A binder for this site on a universal stress protein faces a mixed chemical problem: the surface combines strand backbone that can form hydrogen bonds, greasy leucines and valines, and charges of both signs.

Target sequence: MAVVVGFIPTPVGFDALDTARAQAESRGGPLIVLNVVHSNDEDDPRHASDGDLDAAADRLRGSAVRVDIRQETSDEDISDVLLDTVEKEKAELLVIGLRRERDVARHLLGITPQKLLLSAPCDVLVV

Starting minibinder, 74 residues: GYIVEIDKIPTKKGIVVRIVLEIIRGDKPETLFRKMTLEKAEEVKKQLLDMIKKKGEYTEEELKKKLFDIVLNN

This is the structural model for those sequences.
């Protein structure tokens, strides 16, 4: 059973990789790691460099399931790219890393996280 | 700590109901969301709260797995 994780190259983003791998291994994989970058924002901290992608691969080395690491540049809303991937891969779980807040459900910021939670055809785990 | 809530979110197509299970360990919360009917959400919430009352019987990781299984199997 597939697990999709939205990856950003931050400490919480790397923690989300570990959480997503554990879930994928429990479910029999594969793990799909997706970094989505918006074409018009070069300074976006969500933009993974080749080094960041290598670090993600190194962190996931030896996983018991197939791991597929992808970066997609898109003009679409990042949540739409994640949801399309969830649907294409028939994922049972979407994992996303956000900045830590005491009450994550009440502190989801912007329309993108709320859109994911309302639109996802699967469970969502926020790290 | 542990937080169990039922969210009711109005949308164009009606009210979306979801279970929210948040597990807080220091500054690293994890929150699991699952959409379901209100009736099922009330059932799941009761099961989650009953399991949380048994927290002294399990390690934190064992309890987390049990709580996630309650949500994911409903």
């Amino acid at each position: 059973m597939a697990v999709v994780v939205g990856f950003i190259p931050t400490p919480v983003g790397f923690d989300a990789l570990d959480t997503a791998r554990a879930q994928a291994e429990s479910r029999g994989g594969p793990l799909i790691v997706l970094n989505v970058v918006h074409s018009n924002d070069e300074d976006d901290p969500r933009h993974a460099s080749d080094g960041d992608l290598d670090a993600a691969a190194d962190r996931l080395r030896g996983s018991a399931v197939r791991v597929d690491i992808r970066q997609e540049t898109s003009d679409e809303d990042i949540s739409d790219v994640l949801l399309d991937t969830v649907e294409k891969e028939k994922a049972e779980l979407l994992v996303i890393g956000l900045r830590r807040e005491r009450d994550v459900a009440r502190h989801l910021l912007g329309i993108t996280p709320q859109k994911l939670l309302l639109s996802a055809p699967c469970d969502v785990l926020v790290v | 700590g542990y937080i169990v809530e039922i969210d009711k979110i109005p949308t164009k197509k009606g009210i979306v109901v979801r279970i929210v299970l948040e597990i807080i360990r220091g500054d690293k919360p994890e929150t699991l969301f699952r959409k379901m009917t209100l009736e099922k959400a009330e059932e799941v919430k009761k099961q989650l709260l009953d399991m949380i009352k048994k927290k002294g019987e399990y390690t934190e990781e064992e309890l987390k797995k049990k709580l996630f299984d309650i949500v994911l199997n409903n």

All structures and binding effects here are computed rather than measured. Each design edits the parent sequence, meaning the best binder so far. Residues belong to the binder unless marked as the target's.

Evaluate F33L: is it a better, worse or equivalent binder?

Prediction: Much worse. F33, on strand 3, rests against target L117 and V126 and pairs its backbone with target V124. With leucine, no reliable bound arrangement emerges, suggesting that the smaller side chain cannot replace the ring's packing.

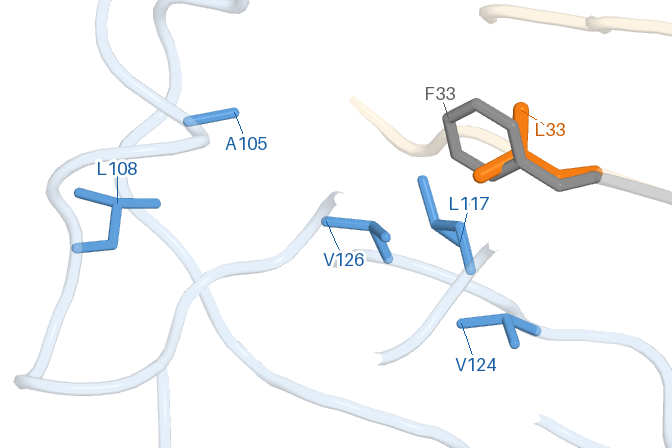
F33L near target L117, V124 and V126, with the old side chain gray, the new one orange and target residues blue. Only one of the repeated predictions is pictured each time, with dashes for its possible hydrogen bonds; only those that persist from model to model count as bonds in the text.

Is binding lost with P29D and K35E?

Prediction: Yes, it declines sharply, leaving the binder's placement uncertain. On strand 3, P29 only grazes target R100, V126 and V127, while K35 hydrogen-bonds to the backbone of target L118 and A120. Glutamate cannot donate those bonds, though either edit could be responsible.

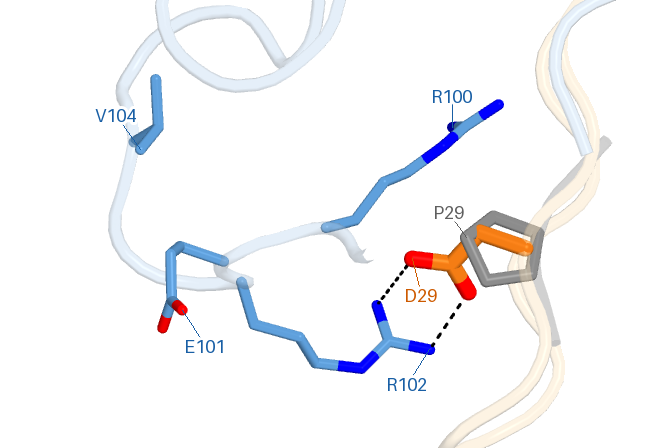
P29D near target R100, E101 and R102.

If R34K were the only difference from the parent sequence, would binding remain the same?

Prediction: No, it would increase. Both side chains at this strand 3 position lie against target D123 and form a salt bridge with it, so the contacts do not explain the gain. R34K is carried forward.

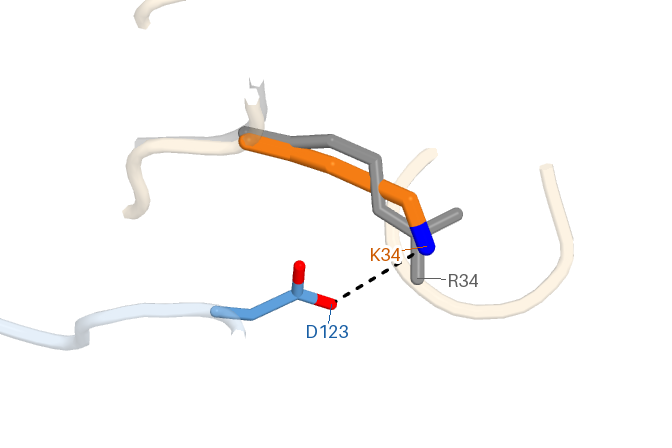
R34K beside target D123.

How do P29Y and K34Y change affinity for the target?

Prediction: They probably lower it greatly, and no convincing complex forms. Tyrosine removes the positive charge facing target D123 and adds bulk where P29 meets target R100. Either change could be costly.

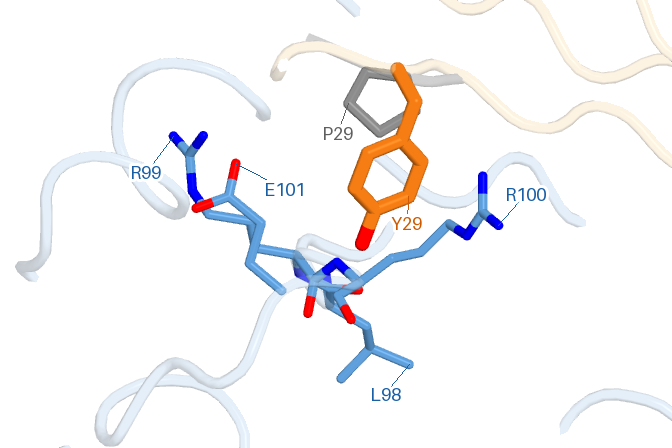
P29Y, overlaid on the earlier design's pose, near target R99, R100 and E101.

Up, down or flat: how do I9F and K34H affect binding?

Prediction: Far down, with no dependable docking. I9, on strand 1, touches target L118, where phenylalanine may crowd. Histidine, mostly neutral, is unlikely to preserve K34's salt bridge to target D123. The two effects cannot be separated.

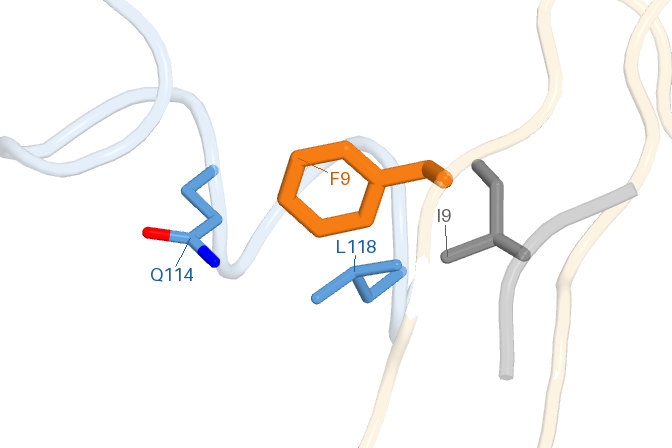
I9F near target Q114 and L118.

Evaluate K35R: is it a better, worse or equivalent binder?

Prediction: Worse. Arginine hydrogen-bonds to the backbone of target L118 and A120 just as lysine does. The contacts leave the decline unexplained, although the broader tip may fit less comfortably.

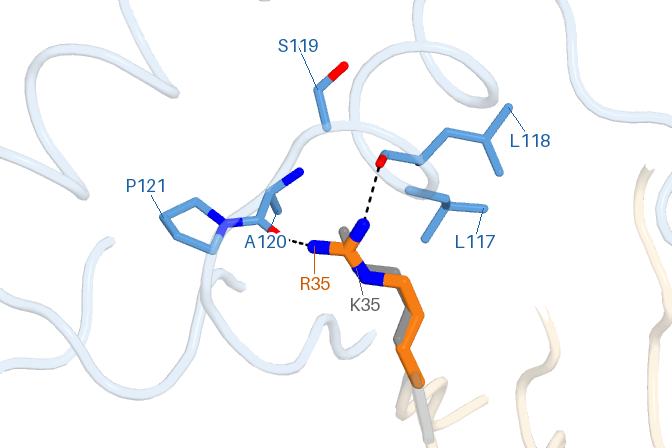
K35R near target L118, S119 and A120.

Is binding lost with T31W?

Prediction: Yes, it falls steeply, and the binder finds no clear placement. T31 pairs the backbone of strand 3 with target V126. Tryptophan has the same backbone groups, so its bulky rings may be obstructing the strands' approach.

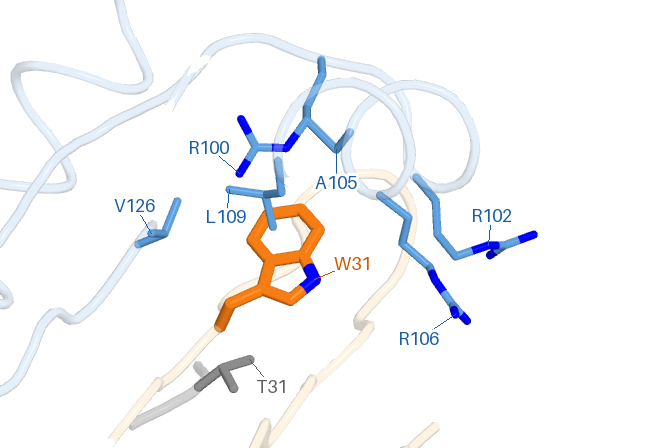
T31W near target R100, A105 and V126.

If K35I were the only edit, would binding remain the same?

Prediction: No, it would decrease greatly, leaving no trustworthy complex. Isoleucine's side chain cannot hydrogen-bond to the backbone of target L118 and A120. Since arginine also falls short, both hydrogen bonding and lysine's slender shape seem to matter.

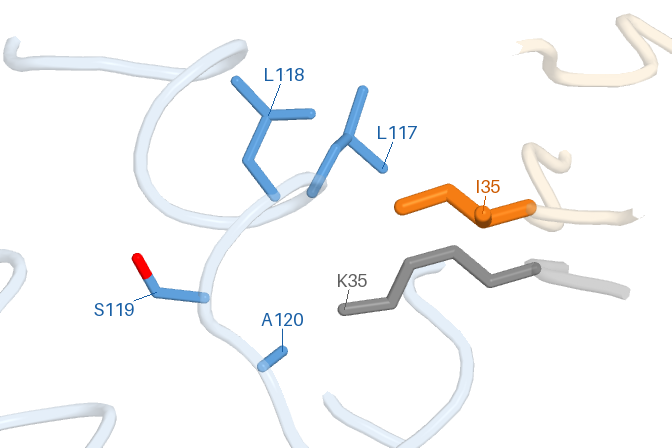
K35I near target L118, S119 and A120.

How do R18Q and F68K change affinity?

Prediction: They probably lower it greatly, and the bound position becomes uncertain. R18, on strand 2, lies against target L117, and F68, on helix 2, against target L125. Glutamine shortens the first side chain, while lysine brings charge to a greasy contact. Both are plausible liabilities.

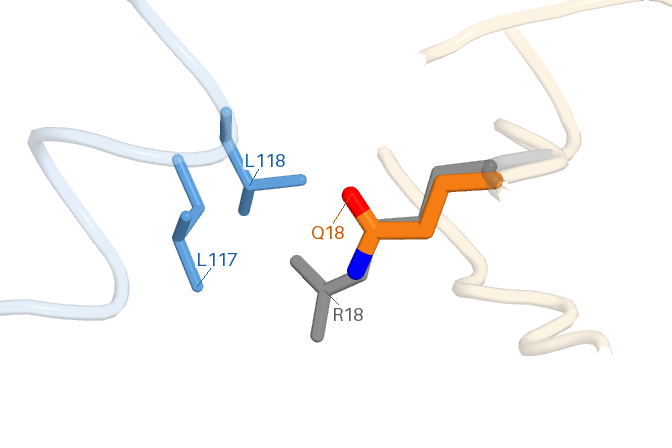
R18Q near target L117 and L118.

Up, down or flat: how do I24L and L32H affect binding?

Prediction: Far down, without a reliable docked structure. I24, on strand 2, has no lasting target contact, whereas L32, on strand 3, meets target L125. Polar histidine against that leucine is the likelier cause, though it is not tested alone.

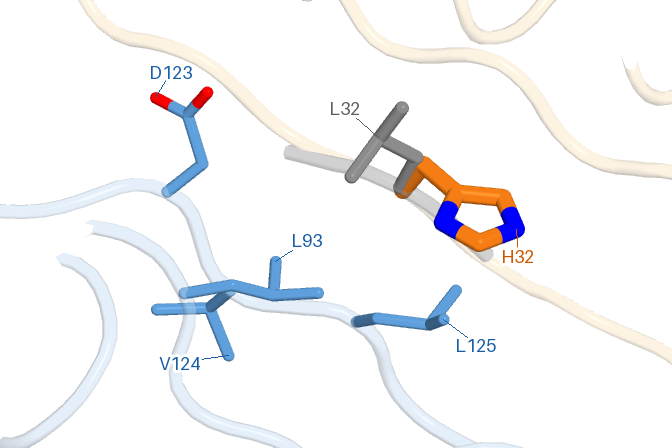
L32H, overlaid on the earlier design's pose, near target L93 and L125.

Evaluate R18W: is it a better, worse or equivalent binder?

Prediction: About equivalent. Tryptophan keeps the contact with target L117 and reaches target L118. K35 gains packing against target L118 and a hydrogen bond to the backbone of target L117, but I9 loses touch with target L118. These shifts may cancel, and the parent sequence stays.

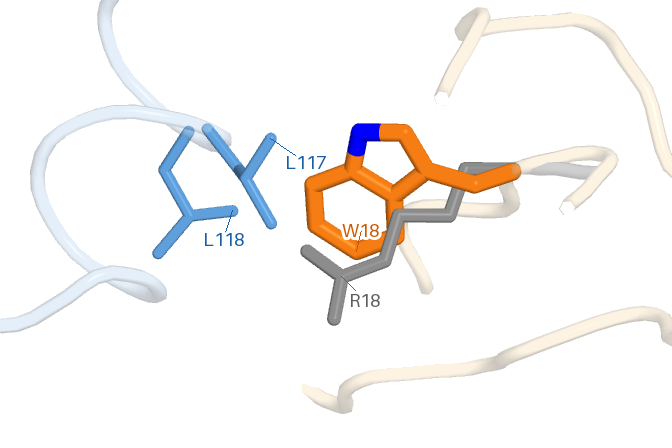
R18W near target L117 and L118.

Is binding lost with F68V?

Prediction: Yes, it declines sharply, with no credible placement. Valine is hydrophobic but probably too short to reach from helix 2 to target L125 as phenylalanine does.

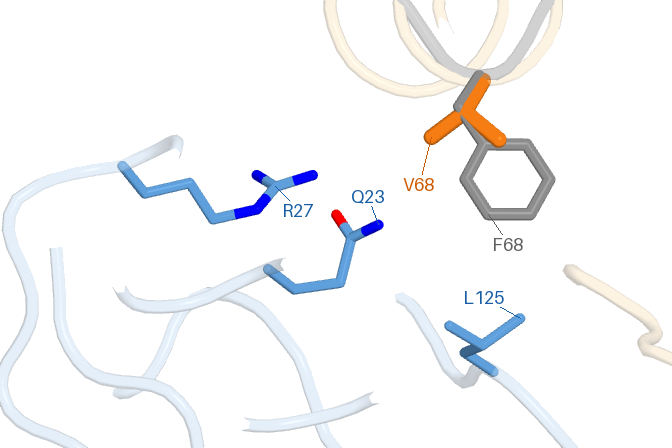
F68V, overlaid on the earlier design's pose, near target Q23, R27 and L125.

If L72R were the only edit, would binding remain the same?

Prediction: No, it would increase greatly. L72, on helix 2, touches target R27 and D123. Arginine still lies along target R27 and adds a salt bridge to target E92, which seems to outweigh having like charges close together. K35 also gains packing with target L118, and F68 with target Q23. L72R is carried forward.

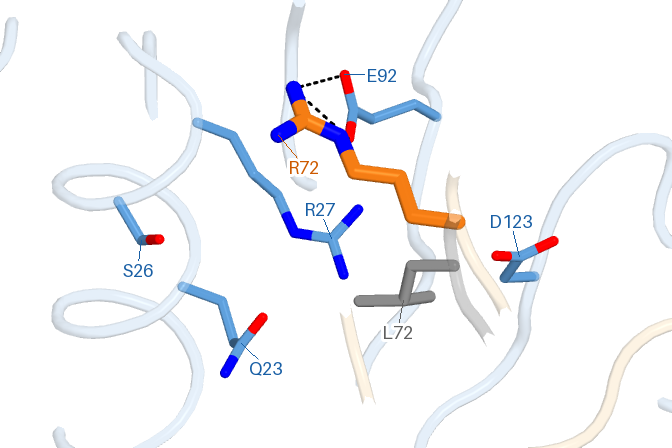
L72R near target R27, E92 and D123.

How do R18F and P29R change affinity?

Prediction: They probably raise it. F18 extends the contact with target L117 to target L118, a greasy pair suited to a ring. Where proline only brushed the target, R29 rests against target R100 despite their like charges, and E30 gains a hydrogen bond to target T19. Neither edit can be credited alone, and both are carried forward.

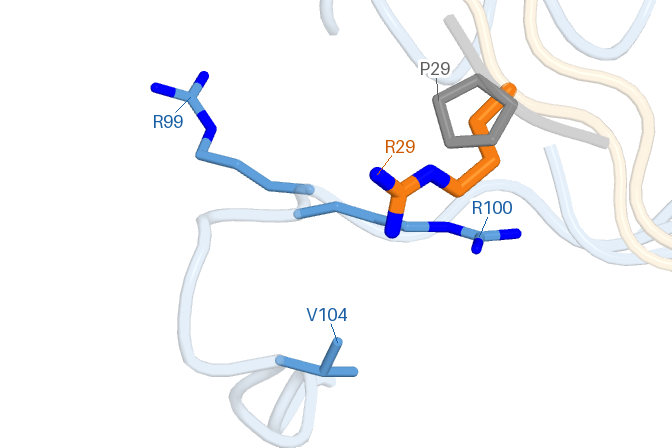
P29R near target R99, R100 and V104.

Up, down or flat: how do Q47I and V71I affect binding?

Prediction: Down. Before and after, position 47 on helix 1 makes no persistent target contact, and position 71 on helix 2 only skims target D123. K28 gains a salt bridge to target D15, so the contacts do not account for the decline.

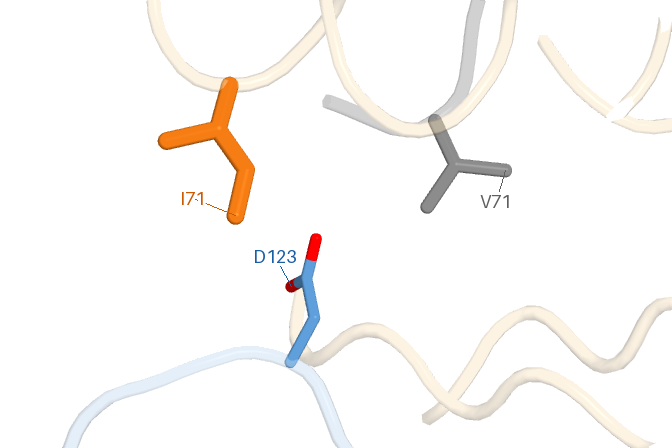
V71I beside target D123, with the old binder overlaid on the new pose.

Evaluate Q47I with M51L: is it a better, worse or equivalent binder?

Prediction: About equivalent. Neither helix 1 position steadily engages the target, though K28 again bridges to target D15. This hints that V71I causes the previous decline, without proving it. Neither edit is kept.

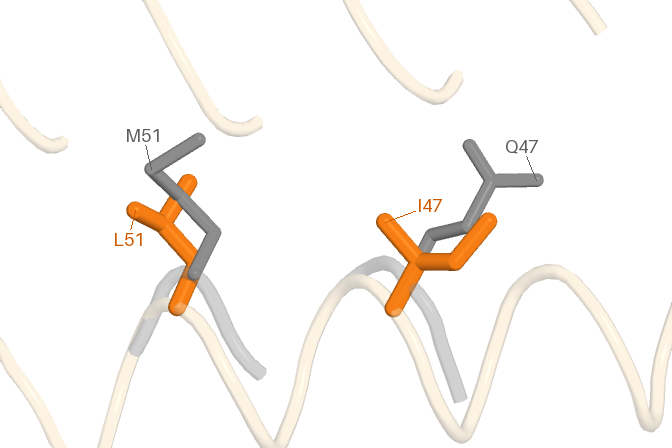
Q47I and M51L, with no target residue close enough to draw.

Is binding lost with V16I and T31M?

Prediction: No, it is roughly preserved. Position 16, on strand 2, still touches target L118. M31 keeps the backbone pairing with target V126, perhaps because methionine can flex where tryptophan cannot. Target R100 loses its hydrogen bond with T31, salt bridge with E22 and packing with R29, and E30 releases target T19, all at little apparent net cost. The parent sequence stays.

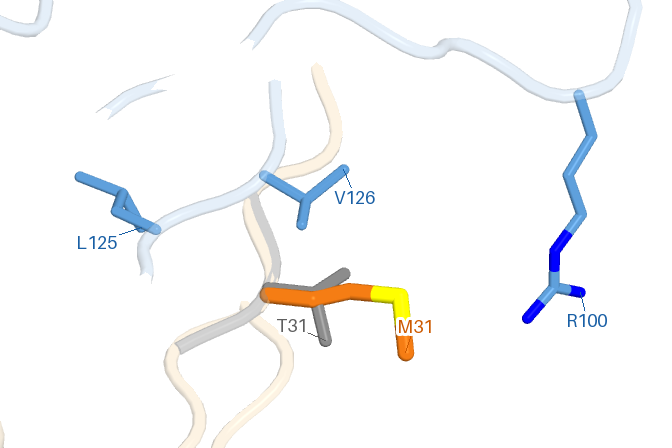
T31M near target R100, L125 and V126.

If R72L were the only edit, would binding remain the same?

Prediction: No, it would decrease. Leucine touches target D123 but gives up the packing with target R27 and the salt bridge to target E92. This supports the inference that arginine's reach and charge are useful here, and R72 stays.

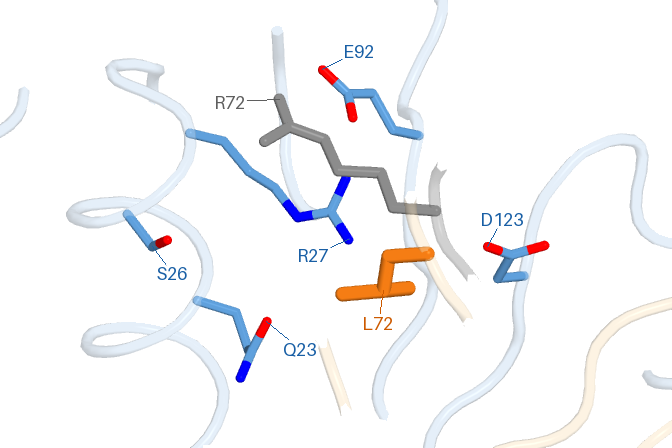
R72L near target R27, E92 and D123.

The best design overall carries R18F, P29R, R34K and L72R. It is predicted to bind far better than the start, with a confidently modelled interface.

Final sequence: GYIVEIDKIPTKKGIVVFIVLEIIRGDKRETLFKKMTLEKAEEVKKQLLDMIKKKGEYTEEELKKKLFDIVRNN

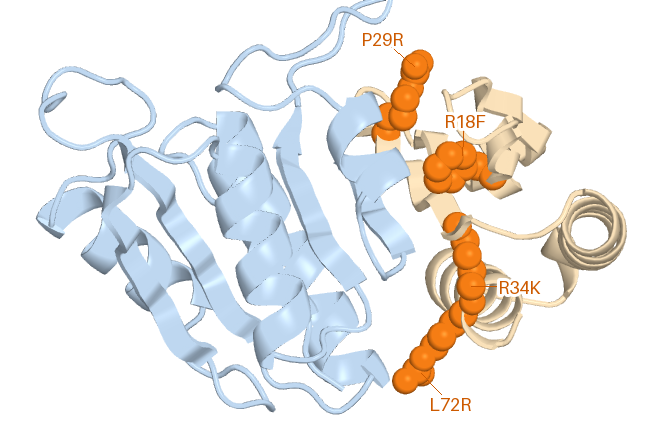
The final complex, with the target pale blue, the binder pale orange and side chains that differ from the start as orange spheres.

The predictions favor a binder whose strand 3 pairs with the backbone of target V124 and V126, surrounded by hydrophobic packing: F33 against target L117 and V126, L32 and F68 against target L125, and I9 and V16 against target L118. Position 18 accepts an aromatic ring, with phenylalanine favored in combination with R29. Position 31 accepts threonine or methionine.

Around that core, they favor particular positive side chains: lysine at 34 beside target D123 (packing without a salt bridge in the final model), lysine at 35 donating hydrogen bonds to the target backbone, and arginine at 72 reaching target E92. They argue against shrinking F33 or F68, placing tryptophan at 31, or replacing K35 even with arginine. Less certainly, because the evidence comes from paired edits, they also discourage a polar residue at 32 and an uncharged one at 34.